# Mutating a nanobody against a Thermotogae heavy metal transport/detoxification protein

The starting design was a nanobody (VHH) that rested all three CDR loops on the C-terminal part of a heavy metal transport/detoxification protein from Thermotogae.

Target sequence: MKIWIDGMSCEHCRKRVERQLEMLEEVRKVSVDLDSGIAFLSGAGLTPDRIVEAIKNAGYEVKEIEED

Starting nanobody: QVQLQESGGGLVQAGGSLRLSCAASGRTLRYLNVGWFRQAPGKEREFVAAIGAVGGTTKYVDSVKGRFTISRDNSKNTVYLEMNSLKPEDTAVYYCGARRYSWDISEVETRIDYWGQGTQVTVSS

Here is the predicted structure of the unmutated complex.
């Protein structure tokens, strides 16, 4: 799935988002692209509330989520 | 893709109640903001209510506020519109529509990715 993230502008930002998403037990793989501001996420049993909370805990806002 | 199917429409007398269902197949509604819309004959389709994918956020058009309740049951992959105190002015074909999650629930009012086929609601005086 694709997650558009607002306010992520640096490598520290990317790593914080990546760590918070990786802490979710439902997550298998995380790839965060700083240039596009998109996180690519795979897993089973993910909910949008948990994703939004994890990214908020990293200090950023989710703009959109597209499940592929 | 997601397929949306509305049900629960019918003929009801003014002051009556109906509950519409928007059942999804092919994909879960879990990541979708969902809206209800209605179209009376000779009019443009208008926004009625929306429910977000996160936090239970809802929005209603003023004319239905306090009478209509939108709800979501992700375990049944279904969104509902509970309509109470119905008026003849509520007569329309009701559509559900869905859009990928966005932080701004108001985007549902003008941007829908997936539409249902509609269900007729007729309120007699």
């Amino acid at each position: 799935m694709k997650i558009w993230i607002d306010g992520m502008s640096c490598e520290h930002c990317r790593k914080r988002v990546e760590r918070q998403l990786e802490m979710l037990e439902e997550v298998r793989k995380v790839s965060v692209d700083l240039d596009s501001g998109i996180a690519f996420l795979s897993g089973a049993g993910l909910t949008p509330d948990r994703i939004v909370e994890a990214i908020k805990n990293a200090g950023y806002e989710v703009k959109e989520i597209e499940e592929d | 893709q997601v397929q949306l199917q509305e049900s629960g429409g019918g003929l009801v007398q003014a002051g009556g109640s109906l509950r519409l269902s928007c059942a999804a197949s092919g994909r879960t509604l879990r990541y979708l903001n969902v809206g209800w819309f209605r179209q009376a004959p000779g009019k443009e389709r208008e926004f009625v209510a929306a429910i977000g994918a996160v936090g239970g956020t809802t929005k209603y058009v003023d004319s239905v506020k306090g009478r209509f309740t939108i709800s979501r049951d992700n375990s049944k992959n279904t969104v509902y519109l509970e309509m109470n105190s119905l008026k003849p002015e509520d007569t329309a074909v009701y559509y559900c529509g869905a859009r990928r999650y966005s932080w701004d629930i108001s985007e549902v009012e003008t941007r829908i990715d997936y539409w249902g086929q509609g269900t007729q609601v007729t309120v007699s005086s």

Nothing here was measured in a lab: the structures and the binding effects are all computational predictions. Residues are numbered sequentially along each chain, without an antibody numbering scheme.

In CDR1, Y31 sat in a largely hydrophobic patch around target P48, I51 and I65. In CDR2, V54 and G55 met the helix carrying target D49 and V52. CDR3 ran along a strand, with Y101 and W103 making backbone hydrogen bonds to target I65 and K63, while R99 and R100 formed salt bridges with that strand's glutamates.

Every mutation below is in the nanobody, and each mutant was compared with the reference, meaning the best design up to that point.

## 1. T28I

T28 in CDR1 only grazed target E67. With isoleucine there, predicted affinity decreased sharply. I28 was just as peripheral, but Y31 lost contact with target I51, and R100 stopped resting against target E66. The effect may have been indirect, through a shift in how the loops sat.

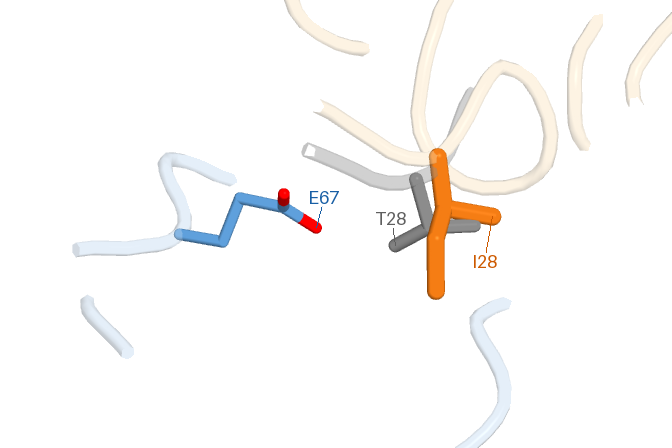
T28I near target E67, with the old side chain in gray, the new one in orange and the target in blue. The close-ups each come from a single predicted structure, whose polar contacts are dashed; some don't hold up in repeat predictions, and the text doesn't count them.

## 2. T28K/Y101F

T28, at the fringe of target E67, was changed along with Y101, which lay against target V62, E64 and I65. The pair was computed to be highly unfavorable, and the complex could not be modelled reliably. Although Y101F only removes a hydroxyl, its effect cannot be separated from that of the lysine.

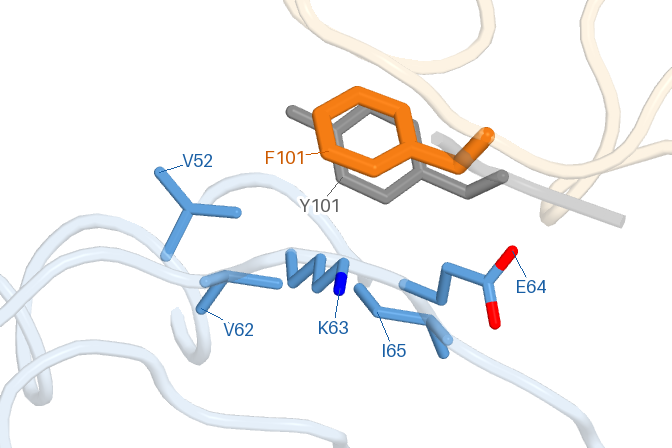
Y101F with target V52, V62, K63, E64 and I65.

## 3. V54M/S102E

V54 nestled against target P48, D49 and V52, while S102 in CDR3 skimmed target K63 and E64. The modelled interaction got much weaker, with no dependable binding geometry. Methionine may be too long for the space at the helix, or the added glutamate may be repelled by target E64.

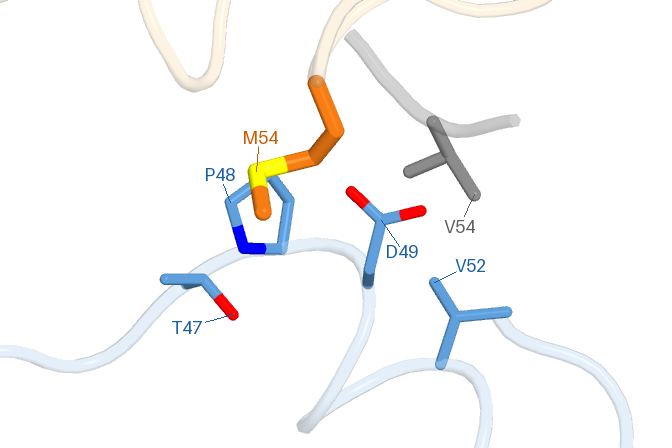
V54M overlaid on the reference pose, beside target T47, P48, D49 and V52.

## 4. A53R

A53 in CDR2 made only glancing contact with target P48 and D49. Arginine was expected to hurt badly. No trustworthy pose emerged, so the reason is a guess: despite the nearby aspartate, there may be no room for such a long side chain.

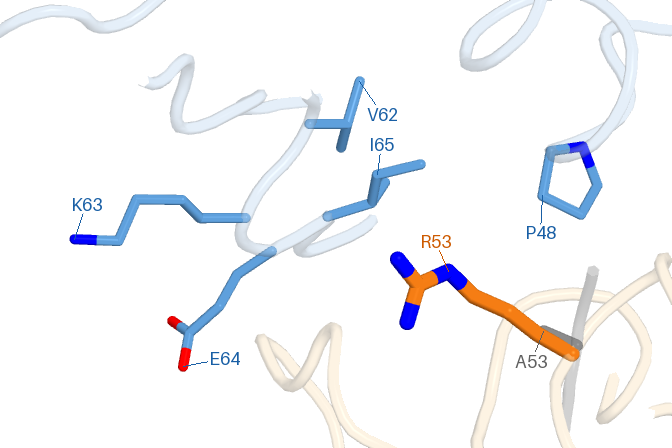
A53R overlaid on the reference pose, with target P48 and V62 through I65.

## 5. R100S

R100 in CDR3 formed salt bridges with target E64 and E66 and leaned on the latter. Shortening it to serine brought a large decrease in predicted affinity.

S100 touched and hydrogen-bonded to target E64 but did not reach E66. Elsewhere, nanobody R111 gained a salt bridge to target E64 and nanobody E107 was no longer close to that glutamate, while Y31 lost target I51. The gains apparently could not replace a long side chain covering target E66.

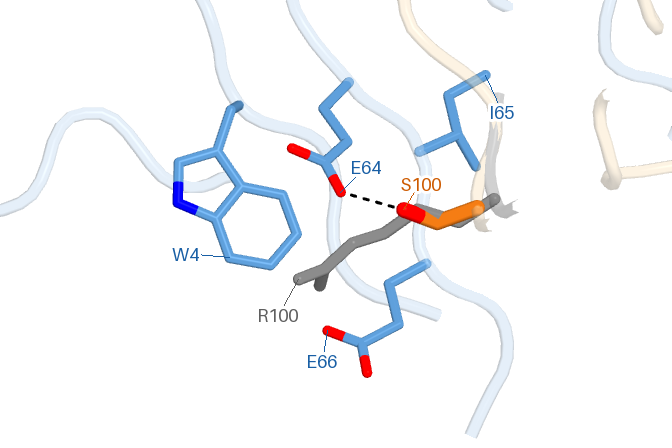
R100S with target W4, E64, I65 and E66.

## 6. R30L/R100Y

R30 in CDR1 hydrogen-bonded to the backbone of target L46 and lay over T47 and P48, while R100 bridged target E64 and E66. The double mutation was computed to be favorable, and this mutant became the reference.

L30 kept only the contact with target P48, and Y100 rested on target E66 without the salt bridges. Leucine plausibly suits the nonpolar proline ring, and tyrosine reaches farther than serine, but neither mutation can be credited alone.

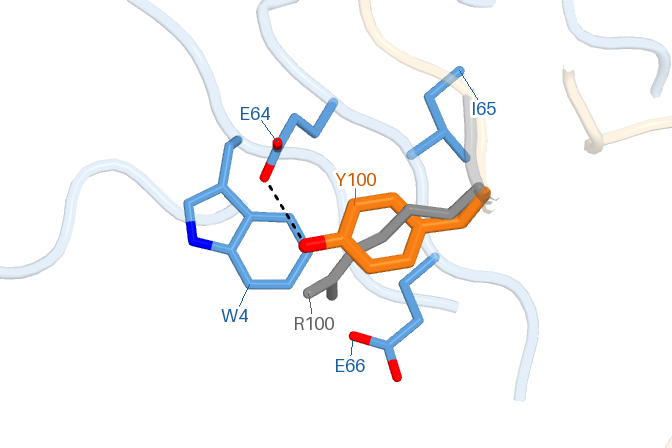
R100Y with target W4, E64, I65 and E66.

## 7. V54N/Y100V

V54 covered target P48, D49 and V52, and the newly adopted Y100 lay on target E66. Predicted affinity fell steeply, and the nanobody's placement became uncertain. A polar amide against the helix could be responsible, as could the short reach of valine at position 100.

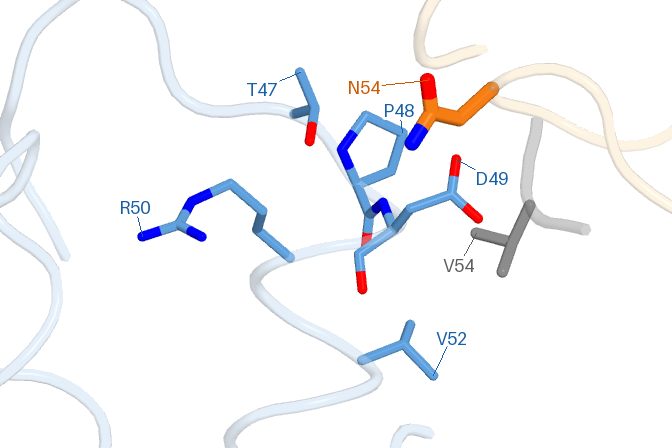
V54N overlaid on the reference pose, near target P48, D49 and V52.

## 8. G55R

G55 in CDR2 used its backbone to hydrogen-bond with target D49. Adding an arginine side chain made the modelled interaction weaker. The backbone bond survived, but R55 formed no salt bridge with the aspartate. The loop probably gave up glycine's conformational freedom for nothing in return.

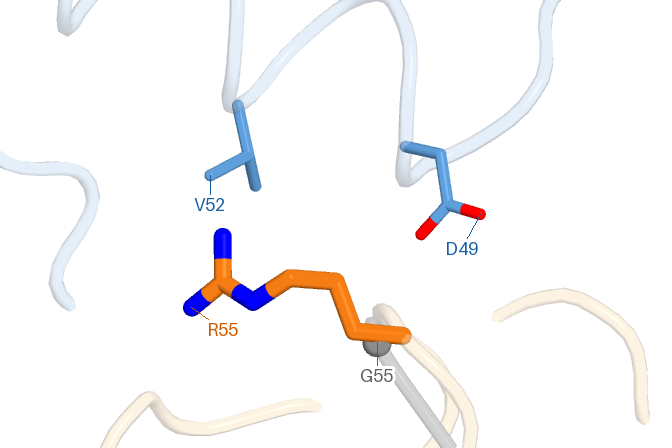
G55R beside target D49 and V52.

## 9. V54L/Y101K

V54 sat on the target helix, and Y101 spanned target V52, V62, E64 and I65. This combination was expected to hurt greatly, and it gave no credible bound structure. Lysine might complement target E64, but it lacks the ring that covered the surrounding hydrophobic residues. Leucine may also have crowded the helix.

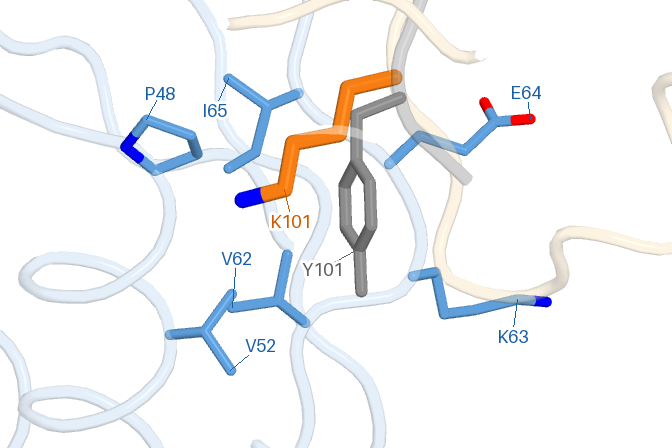
Y101K overlaid on the reference pose, with target P48, V52 and V62 through I65.

## 10. Y31F

Y31 was surrounded by target M1, T47, P48, I51, I65 and E67, and it hydrogen-bonded to the backbone of target L46. Predicted affinity increased with phenylalanine, so Y31F joined R30L/R100Y in the reference.

F31 kept the same neighbors and replaced the hydrogen bond with a nonpolar contact to target L46. Burying a hydroxyl means stripping water from it, and in this greasy site the hydrogen bond likely did not repay that cost.

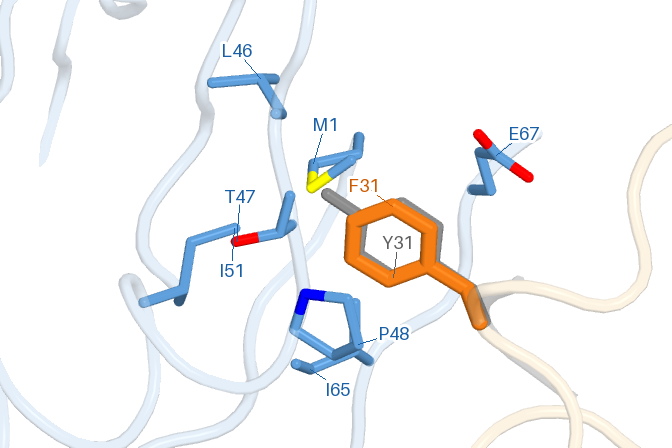
Y31F among target M1, L46, T47, P48, I51, I65 and E67.

## 11. Y101N/E107Y

Y101 lay along target V62, E64 and I65, while E107 in CDR3 held its negative charge close to target E64. The computed effect was strongly unfavorable, with no well-defined pose. Any relief of charge repulsion may have been outweighed by losing the ring at 101, though the bulky Y107 could have done harm too.

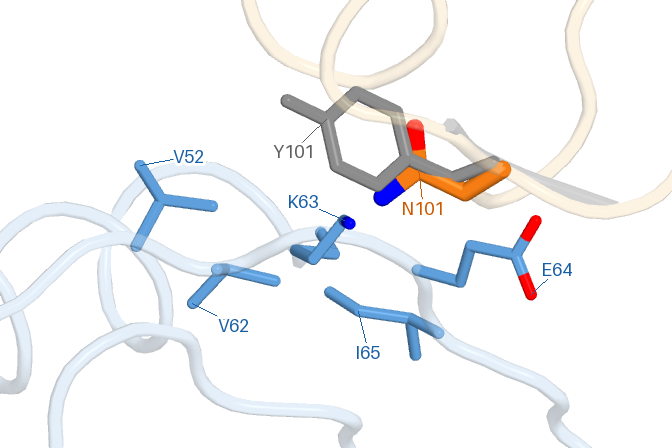
Y101N overlaid on the reference pose, with target V52 and V62 through I65.

## 12. F31I

F31 filled the patch formed by target M1, L46, T47, P48, I51, I65 and E67. Isoleucine left the modelled interaction far weaker. I31 touched target P48, I65, E66 and E67 but no longer M1, L46, T47 or I51. Hydrophobicity alone seems insufficient here without the length and flat face of a ring.

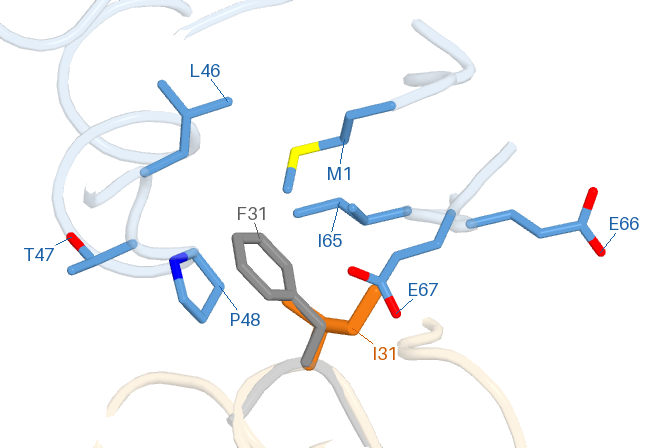
F31I with target M1, L46 through P48 and I65 through E67.

## 13. G55R/W103L

G55 hydrogen-bonded to target D49, and W103 rested against target K63 while pairing with its backbone. Together the mutations lowered predicted affinity.

Both positions kept their backbone bonds. L103 now leaned on target E61, and R55 came near the like-charged target K56. Since G55R had been unfavorable alone, it may account for the loss, leaving the effect of W103L unclear.

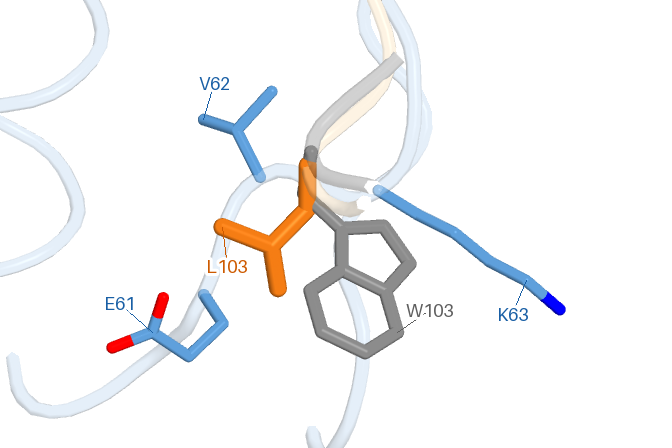
W103L beside target E61, V62 and K63.

## 14. F31L/S102D

F31 occupied the hydrophobic patch, and S102 lightly brushed target K63 and E64. The pair was expected to hurt severely, and no reliable complex was obtained. Loss of the ring is a likely contributor, and aspartate would add negative charge beside an already acidic strand.

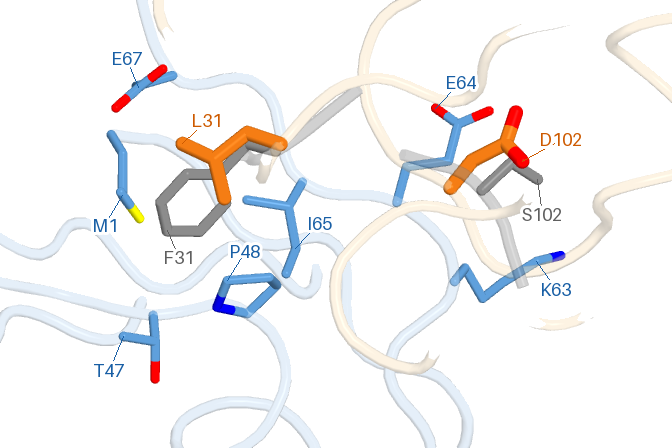
F31L/S102D overlaid on the reference pose, with target M1, T47, P48, K63, E64, I65 and E67.

## 15. A53K/W103Q

In this reference A53 sat against target P48, and W103 still lay on target K63. Predicted affinity dropped a long way, and the pose was too uncertain to interpret. A long cationic residue at 53 may again have lacked room, although a cost from glutamine cannot be excluded.

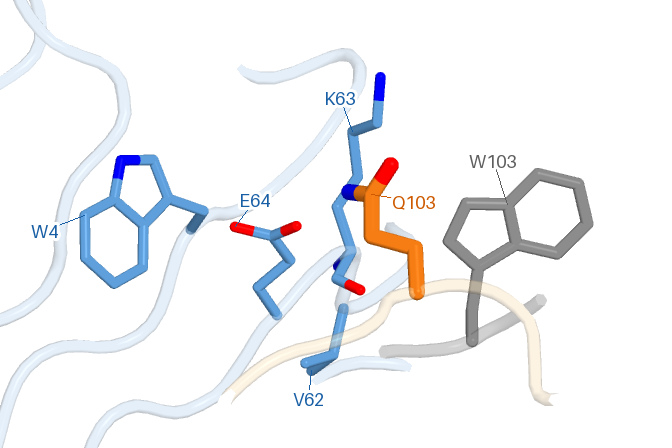
W103Q overlaid on the reference pose, near target W4, V62, K63 and E64.

## 16. Y100R/W103N

Y100 by now hydrogen-bonded to target E64 and stretched across E64, I65 and E66, while W103 contacted target K63. The modelled interaction got stronger, and both mutations were carried forward.

The restored R100 regained its salt bridges with target E64 and E66. N103 kept the backbone pairing with target K63, fitted against V62 and K63, and added a hydrogen bond to the V62 backbone. Either charge complementarity or a small amide bonding to the strand edge could explain the gain.

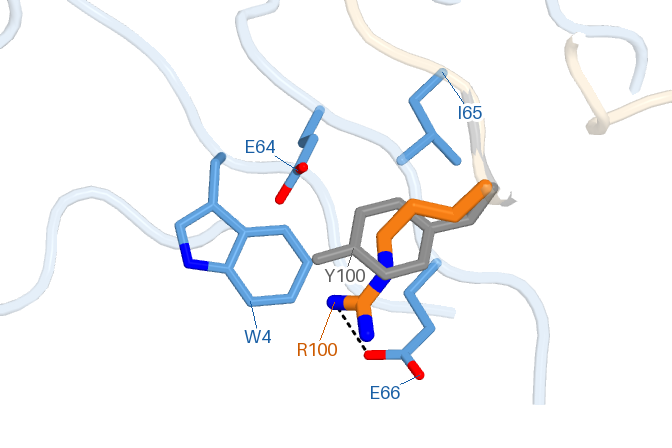
Y100R with target W4, E64, I65 and E66.

## 17. V54N

V54, still against target P48, D49 and V52, was this time changed alone. Asparagine was computed to be unfavorable. N54 hydrogen-bonded to target D49 and stayed on V52 but lost P48, which nanobody A53 now touched. The new bond apparently did not make up for valine's snug nonpolar fit.

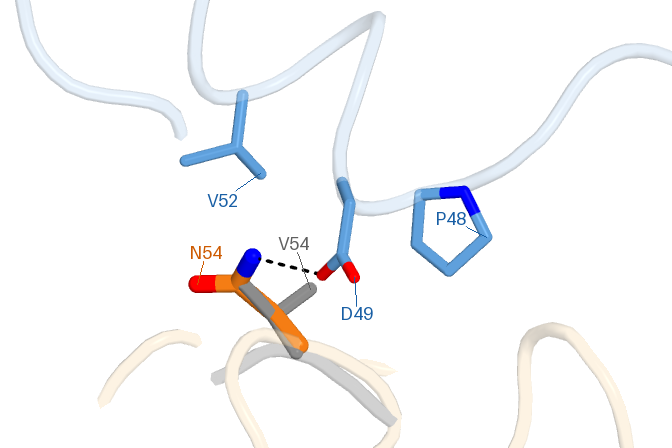
V54N beside target P48, D49 and V52.

## 18. F31L/G55R

F31 reached across its patch to target L46 and I51, and G55 held its backbone bond to target D49. A large loss of predicted affinity followed.

L31 retained target M1, P48, I65 and E67 but missed L46, T47 and I51. R55 kept the backbone bond and again approached target K56. The drop exceeded that of G55R alone in an earlier reference, suggesting that leucine underfills the patch.

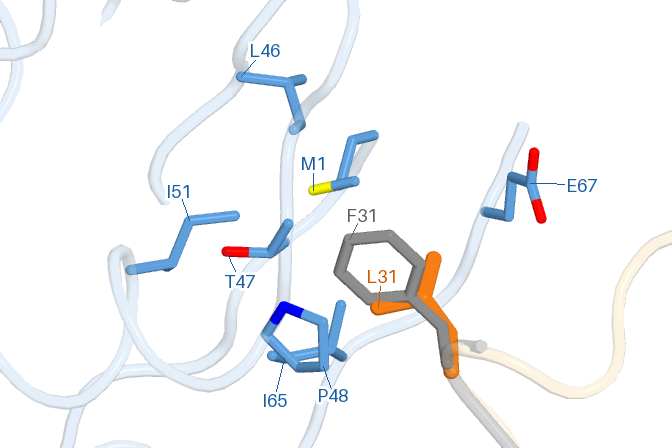
F31L among target M1, L46, T47, P48, I51, I65 and E67.

## 19. R27K/L30I

In CDR1, R27 formed a salt bridge with target E67, and L30 rested on target P48. Predicted affinity was essentially unchanged, so the reference stayed. K27 lost the salt bridge and merely grazed target D68, while I30 contacted target T47 and P48. These positions may tolerate conservative swaps, or a loss and a gain may have cancelled.

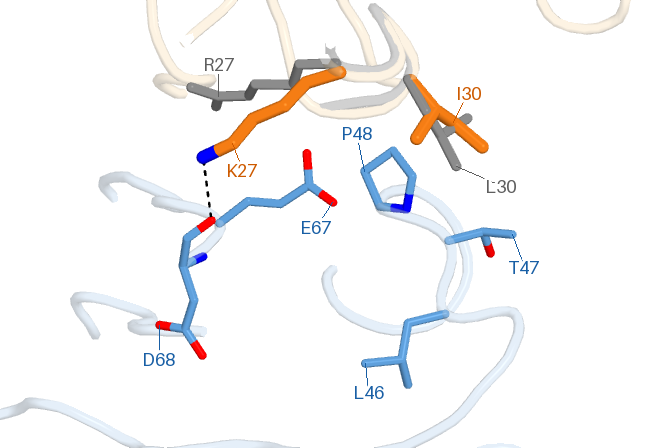
R27K/L30I with target L46, T47, P48, E67 and D68.

## The final design and what the target wants

The best design was mutant 16, which differed from the start by R30L/Y31F/W103N, position 100 having returned to arginine. Its interface was modelled with confidence, and its predicted binding was far stronger than that of the starting nanobody.

Final nanobody: QVQLQESGGGLVQAGGSLRLSCAASGRTLLFLNVGWFRQAPGKEREFVAAIGAVGGTTKYVDSVKGRFTISRDNSKNTVYLEMNSLKPEDTAVYYCGARRYSNDISEVETRIDYWGQGTQVTVSS

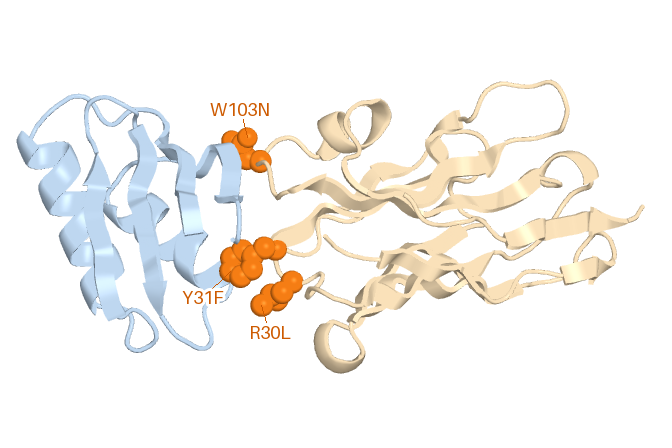
The final complex, with the target in pale blue, the nanobody in pale orange and side chains that differ from the start as orange spheres.

The predictions favor an aromatic ring at nanobody position 31, in the patch around target L46, P48, I51 and I65. Phenylalanine did better than tyrosine, and mutants with aliphatic replacements did much worse. Beside it, leucine or possibly isoleucine at 30 can cover target P48. Against the helix, the preference is for a compact CDR2, with a small A53, a nonpolar V54 and glycine at 55.

Along the target strand, the models favor backbone pairing from Y101 and N103, with R99 and R100 complementing the acidic surface at target E64 and E66. Tyrosine was also workable at 100. The evidence for Y101 and N103 is less direct, because those positions only changed alongside others.

The predictions argue against long charged residues at 53 or 55, a short residue at 100 and asparagine at 54, and more tentatively against acids at 102. They also favor keeping T28, even though it made little contact with the target.